The target is a bacterial DUF3467 domain-containing protein.

Target sequence: MSKKTHKRNNDISKTLKSNDIENIYFNEFALGVSKNDVFMLLRRNGREEIILNASHITAKTFAIALNEAISNFEEETNQKIVVSEDIEKKIGASDKE

Starting minibinder sequence: GEEKYKFNVWAYAKSKTQEWRIFISLNTLITEKQAIKETEDLVKRVMGGEEFELSMEVKEIKQ

In silico complex, binder last:
């Protein structure tokens, strides 16, 4: 294992690990939406790791499903995952006037 | 400025052929000038060399 100073453990299910599947960590991202395209550019500490392209429908479904999964985790564990105030305001408030 | 923060950036870019709404989460401590430059560089790549109009809202994230 080339990065033995930092643990890599069984927190991620071993059934998801594969030599054929990239395992990417990201902590930064950019999302873009146009009339024709949706992209997600994922970064790890400023380094670009991957760009994902999806249809609007797939991207919307992914966003809803991810948000629901995190919300269910928060309820089940009685936790609140804190994000920046600017993001919470835009998600929680309708600015579609 | 030497003040470094994390940033959220909302960018709107429009050319003759394309119109993009882009959100960027910058989770590395950088200056506002650098956040703007990274946003501009990304938008230029998205536009593929086309001339475009760009507006952005840049917000530092409290630590």

All structures and binding effects described here are computed predictions, not measurements.

Does K59R make the binder bind the target better?

Prediction: No, binding stays about the same, so the starting design remains the template, the best design so far. K59, on the binder's third strand, rests against target D86. Arginine keeps the positive charge but only grazes D86, and binder W10 loses touch with target I87. Neither contact seems decisive.

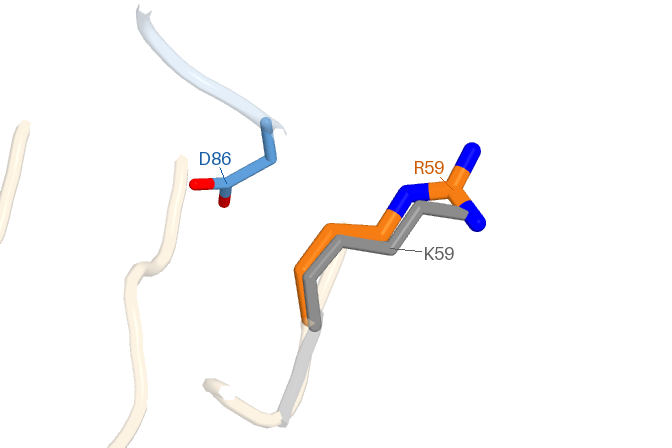
K59R beside target D86, with the old side chain gray, the new one orange and target residues blue. Only one of the repeated predictions is pictured each time, with dashes for its possible hydrogen bonds; only those that persist from model to model count as bonds in the text.

What does I22Q do to binding?

Prediction: It impairs it severely. I22 sits on the binder's second strand, which pairs with a target strand, and leans on target F39. With glutamine, the complex cannot be modelled reliably. A polar amide is probably a poor partner for that aromatic ring.

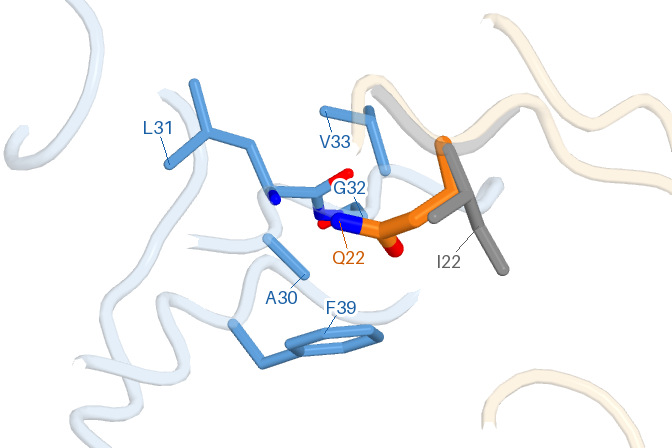
I22Q, overlaid on the template's pose, with target A30, L31, G32, V33 and F39.

Is N27L harmful or helpful?

Prediction: Neither, apparently. The binder's N27, in a loop, hydrogen-bonds to the backbone of the target's own N27. Leucine gives up that bond but still touches target E28 and bonds to it through the backbone. Binder W10 also loses target I87. The amide looks dispensable.

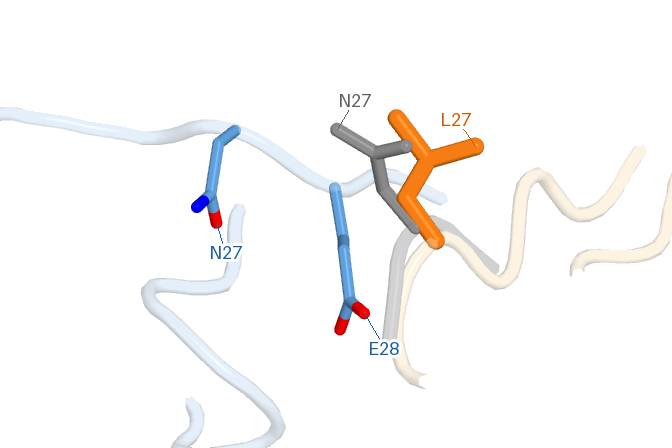
Binder N27L with target N27 and E28.

Does W20M strengthen binding?

Prediction: No, it binds worse. On the second strand, W20 spreads across target G32, V33, S34, D37 and F39. The methionine variant finds no dependable placement, which suggests that a thin, flexible chain cannot replace the broad indole ring.

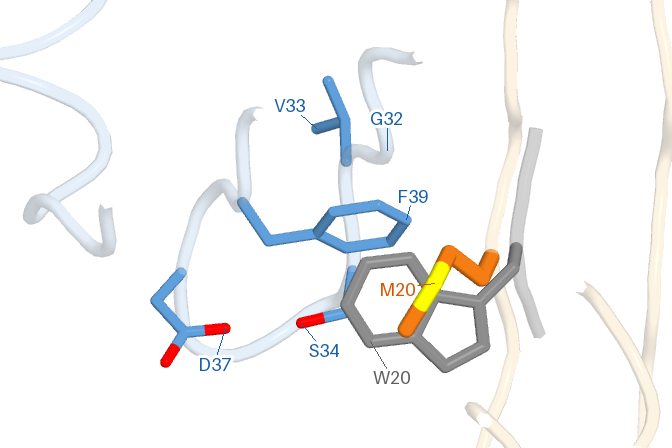
W20M with target G32, V33, S34, D37 and F39.

How does R21E affect binding?

Prediction: It has little effect. Binder position 21 pairs with target V33 through a backbone hydrogen bond, which survives the charge reversal, though binder K59 slips off target D86. The main chain seems to do the work here.

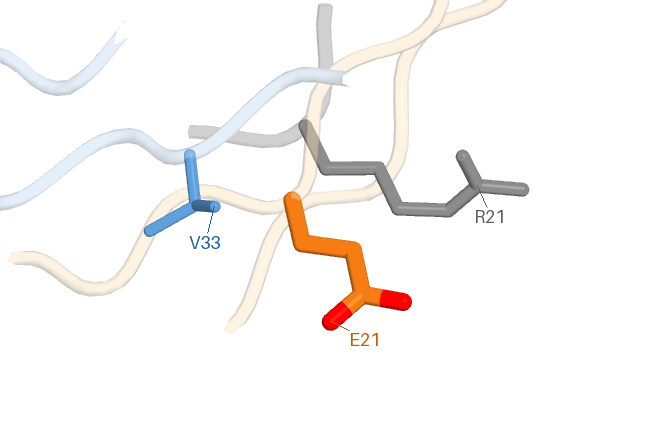
R21E beside target V33.

Does W10N help or hurt?

Prediction: Neither, it seems. W10, on the binder's first strand, lies against D86, I87 and K90 of a target helix. Asparagine makes no lasting contact. Binder N8 also loses its hydrogen bond to target S84, while binder F23 and K59 lose target I87 and D86, respectively. Tolerance of so much loss suggests that this patch is secondary.

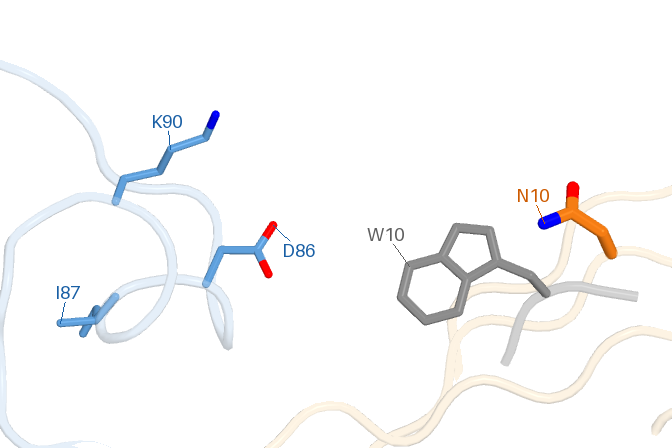
W10N with target D86, I87 and K90.

Does I22P give tighter binding?

Prediction: No, it binds far worse. Isoleucine's contact with target F39 gives way to an uncertain binding position. Proline has less reach and no backbone NH, so it probably disrupts both the packing and the binder's strand.

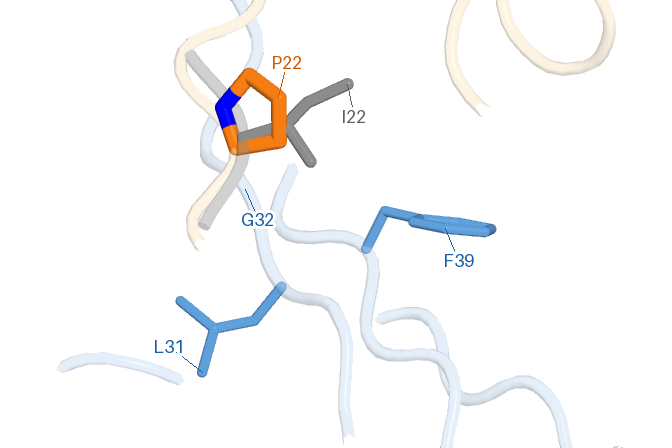
I22P with target L31, G32 and F39.

What is the effect of L42W?

Prediction: It impairs binding. L42, on the binder's helix, only brushes target A30, L41 and R43. Tryptophan might seem able to fill the gap, but the variant has no reliable fit. The ring may be too bulky for the space.

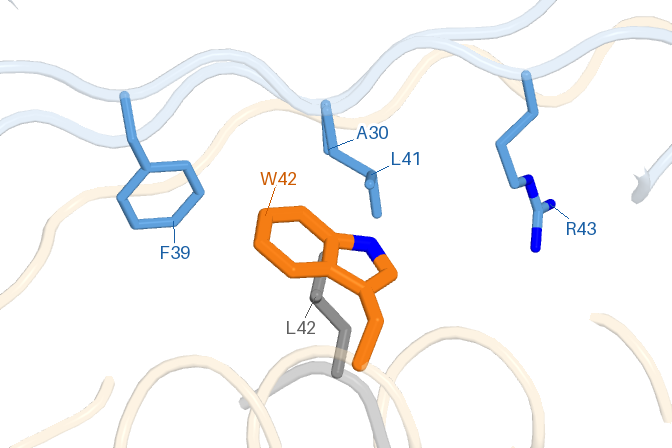
L42W with target A30, F39, L41 and R43.

Is F23M helpful or harmful?

Prediction: Apparently neither. F23, midway along the second strand, touches target F29 and I87. Methionine loses both contacts but keeps the backbone bond to target L31, and binder N8 picks up target D86. Strand pairing seems to matter more here than the ring.

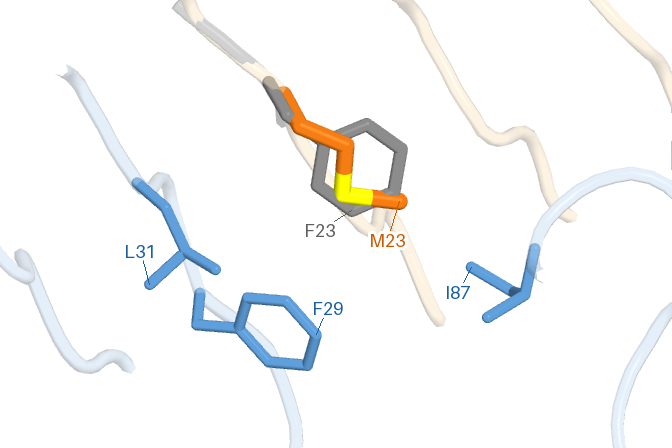
F23M with target F29, L31 and I87.

Does I22A improve binding?

Prediction: No, it binds worse, and its position on the target is again uncertain. Alanine is nonpolar but probably too short to reach target F39 as isoleucine does. The setback is smaller than with glutamine or proline, perhaps because it adds neither polarity nor a kink.

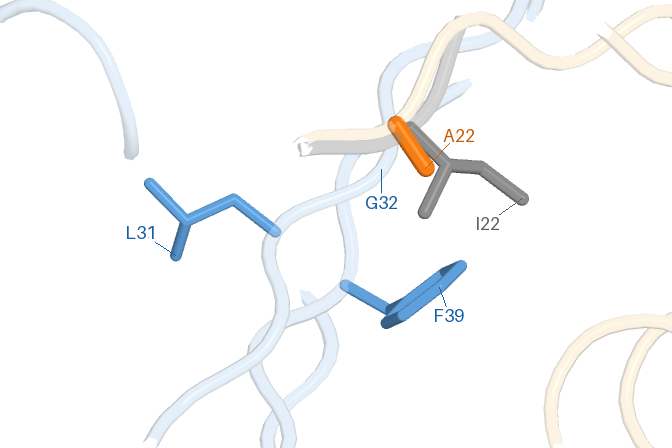
I22A with target L31, G32 and F39.

What does L26F do to binding?

Prediction: It improves it, and the variant becomes the template. L26, on the second strand, only skims target E28 and R43. Phenylalanine settles against R43, and the backbone of binder S25 gains a hydrogen bond to that arginine, although binder W10 loses target K90. Aromatic faces pair well with arginine, which may explain the gain.

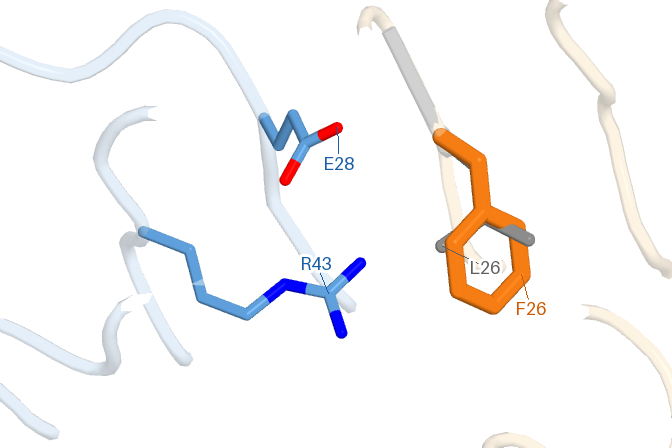
L26F with target E28 and R43.

Does S25H hurt or help?

Prediction: It appears to help, and joins L26F in the template. Like serine, histidine touches target F29 and pairs with its backbone. The new backbone bond to target R43 disappears, as does binder F26's contact with it. A ring may cover F29 better, but the contacts alone do not explain the improvement.

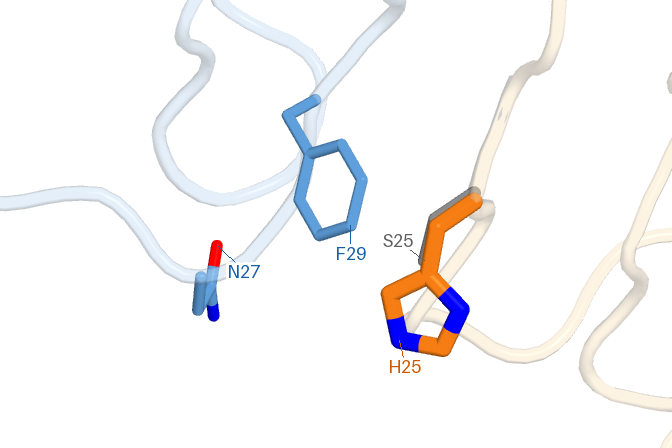
S25H with target N27 and F29.

Does H25F make binding stronger?

Prediction: No, it stays about the same, so histidine is kept. Phenylalanine preserves both the packing and the backbone bond with target F29, while binder W10 regains target I87. Either ring seems to serve, so histidine's nitrogens are probably not essential.

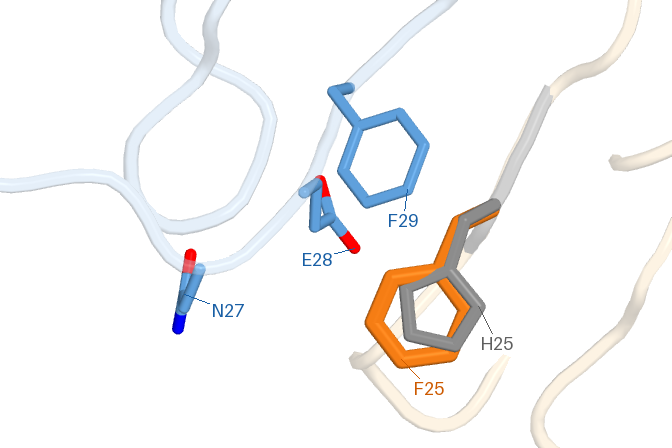
H25F with target N27, E28 and F29.

How does I24F affect binding?

Prediction: It improves it, and enters the template alongside L26F and S25H. On the second strand, isoleucine touches only target A30, whereas phenylalanine also reaches F29 and R43. Binder L42 now meets target F39, though binder N27 stops resting against target E28. The larger ring plausibly fills out the nonpolar center of the interface.

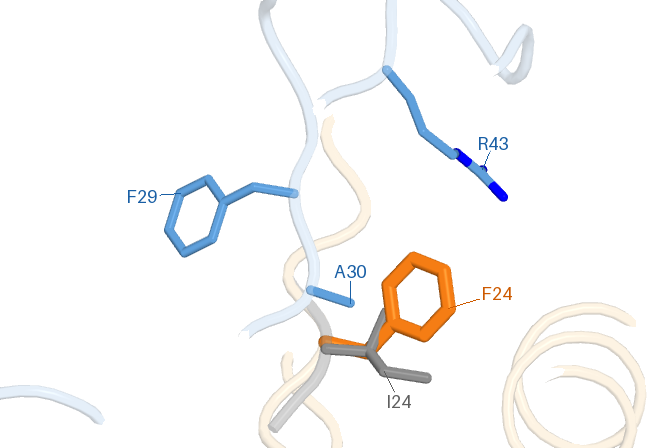
I24F with target F29, A30 and R43.

Is E38F harmful or helpful?

Prediction: Harmful, apparently. E38, on the binder's helix, forms a salt bridge with target R43. Phenylalanine hardly reaches the arginine, and renewed contact between binder F26 and R43 does not compensate. This position seems to need the negative charge.

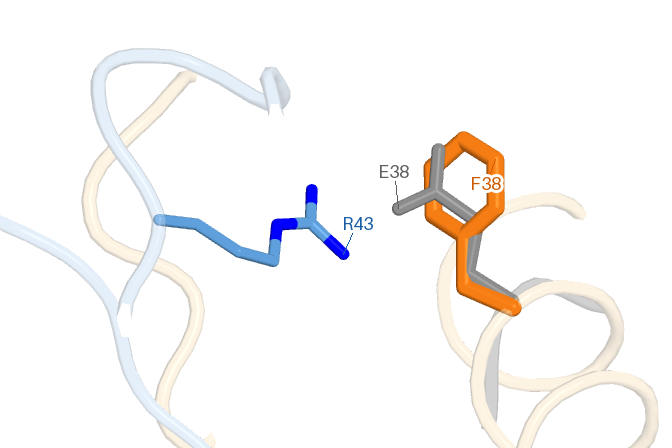
E38F beside target R43.

Does I22E make for a better binder?

Prediction: No, it binds far worse. Where isoleucine meets target F39, glutamate leaves the complex without a trustworthy model. Burying a charge against that ring is likely costly, consistent with the result for polar glutamine.

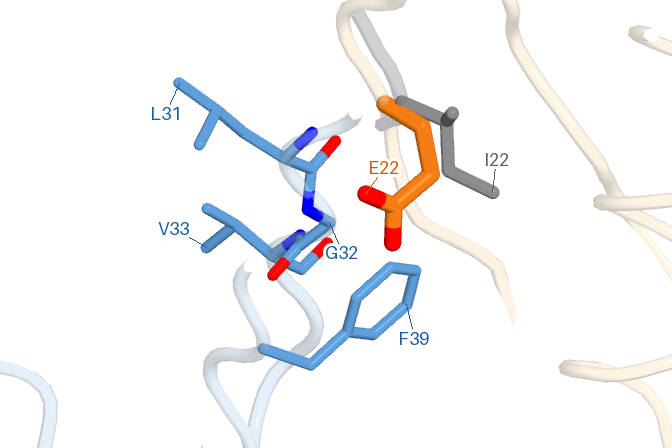
I22E, overlaid on the template's pose, with target L31, G32, V33 and F39.

What does L42E do to binding?

Prediction: It impairs it. Glutamate keeps leucine's contact with target F39 but brings a negative charge close to target E48, and the salt bridge between binder R45 and E48 is lost. Repulsion is a likely cause. Together with the tryptophan result, this suggests that the site suits a medium-sized nonpolar residue.

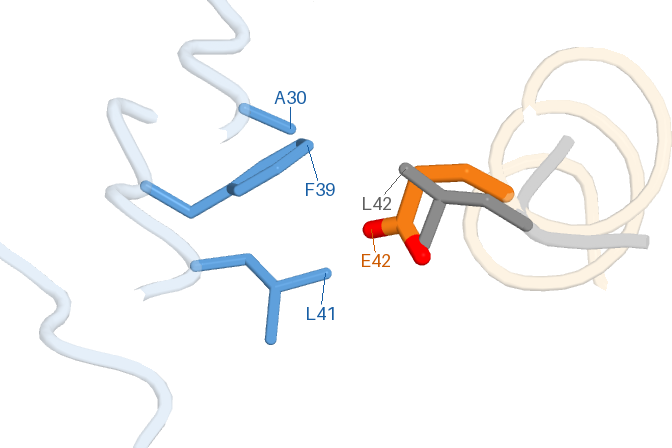
L42E with target A30, F39 and L41.

The best design overall carries I24F, S25H and L26F. It is predicted to bind far better than the starting design, with a confidently modelled interface.

Final sequence: GEEKYKFNVWAYAKSKTQEWRIFFHFNTLITEKQAIKETEDLVKRVMGGEEFELSMEVKEIKQ

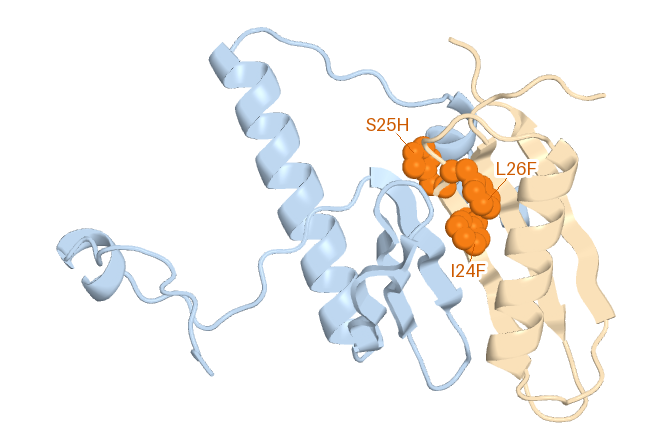
The final complex, with the target pale blue, the binder pale orange and side chains that differ from the start as orange spheres.

For this target, the predictions favor a binder strand whose positions 21, 23 and 25 pair through the backbone with target V33, L31 and F29. Along it, they favor a broad tryptophan at 20, isoleucine at 22 against target F39, phenylalanine at 24 across target F29, A30 and R43, and a ring at 25 beside F29. Phenylalanine is also favored at 26, although its direct contact does not persist in the final model.

On the binder's helix, L42 and V46 give target F39 nonpolar cover, while E38 and R45 complement the charges of target R43 and E48. Binder positions 10, 21, 23, 27 and 59 each tolerate the one change tried, without predicted gain.

The predictions argue against polar, charged, tiny or proline residues at 22, a slimmer side chain at 20, great bulk or negative charge at 42, and giving up the salt bridge at 38.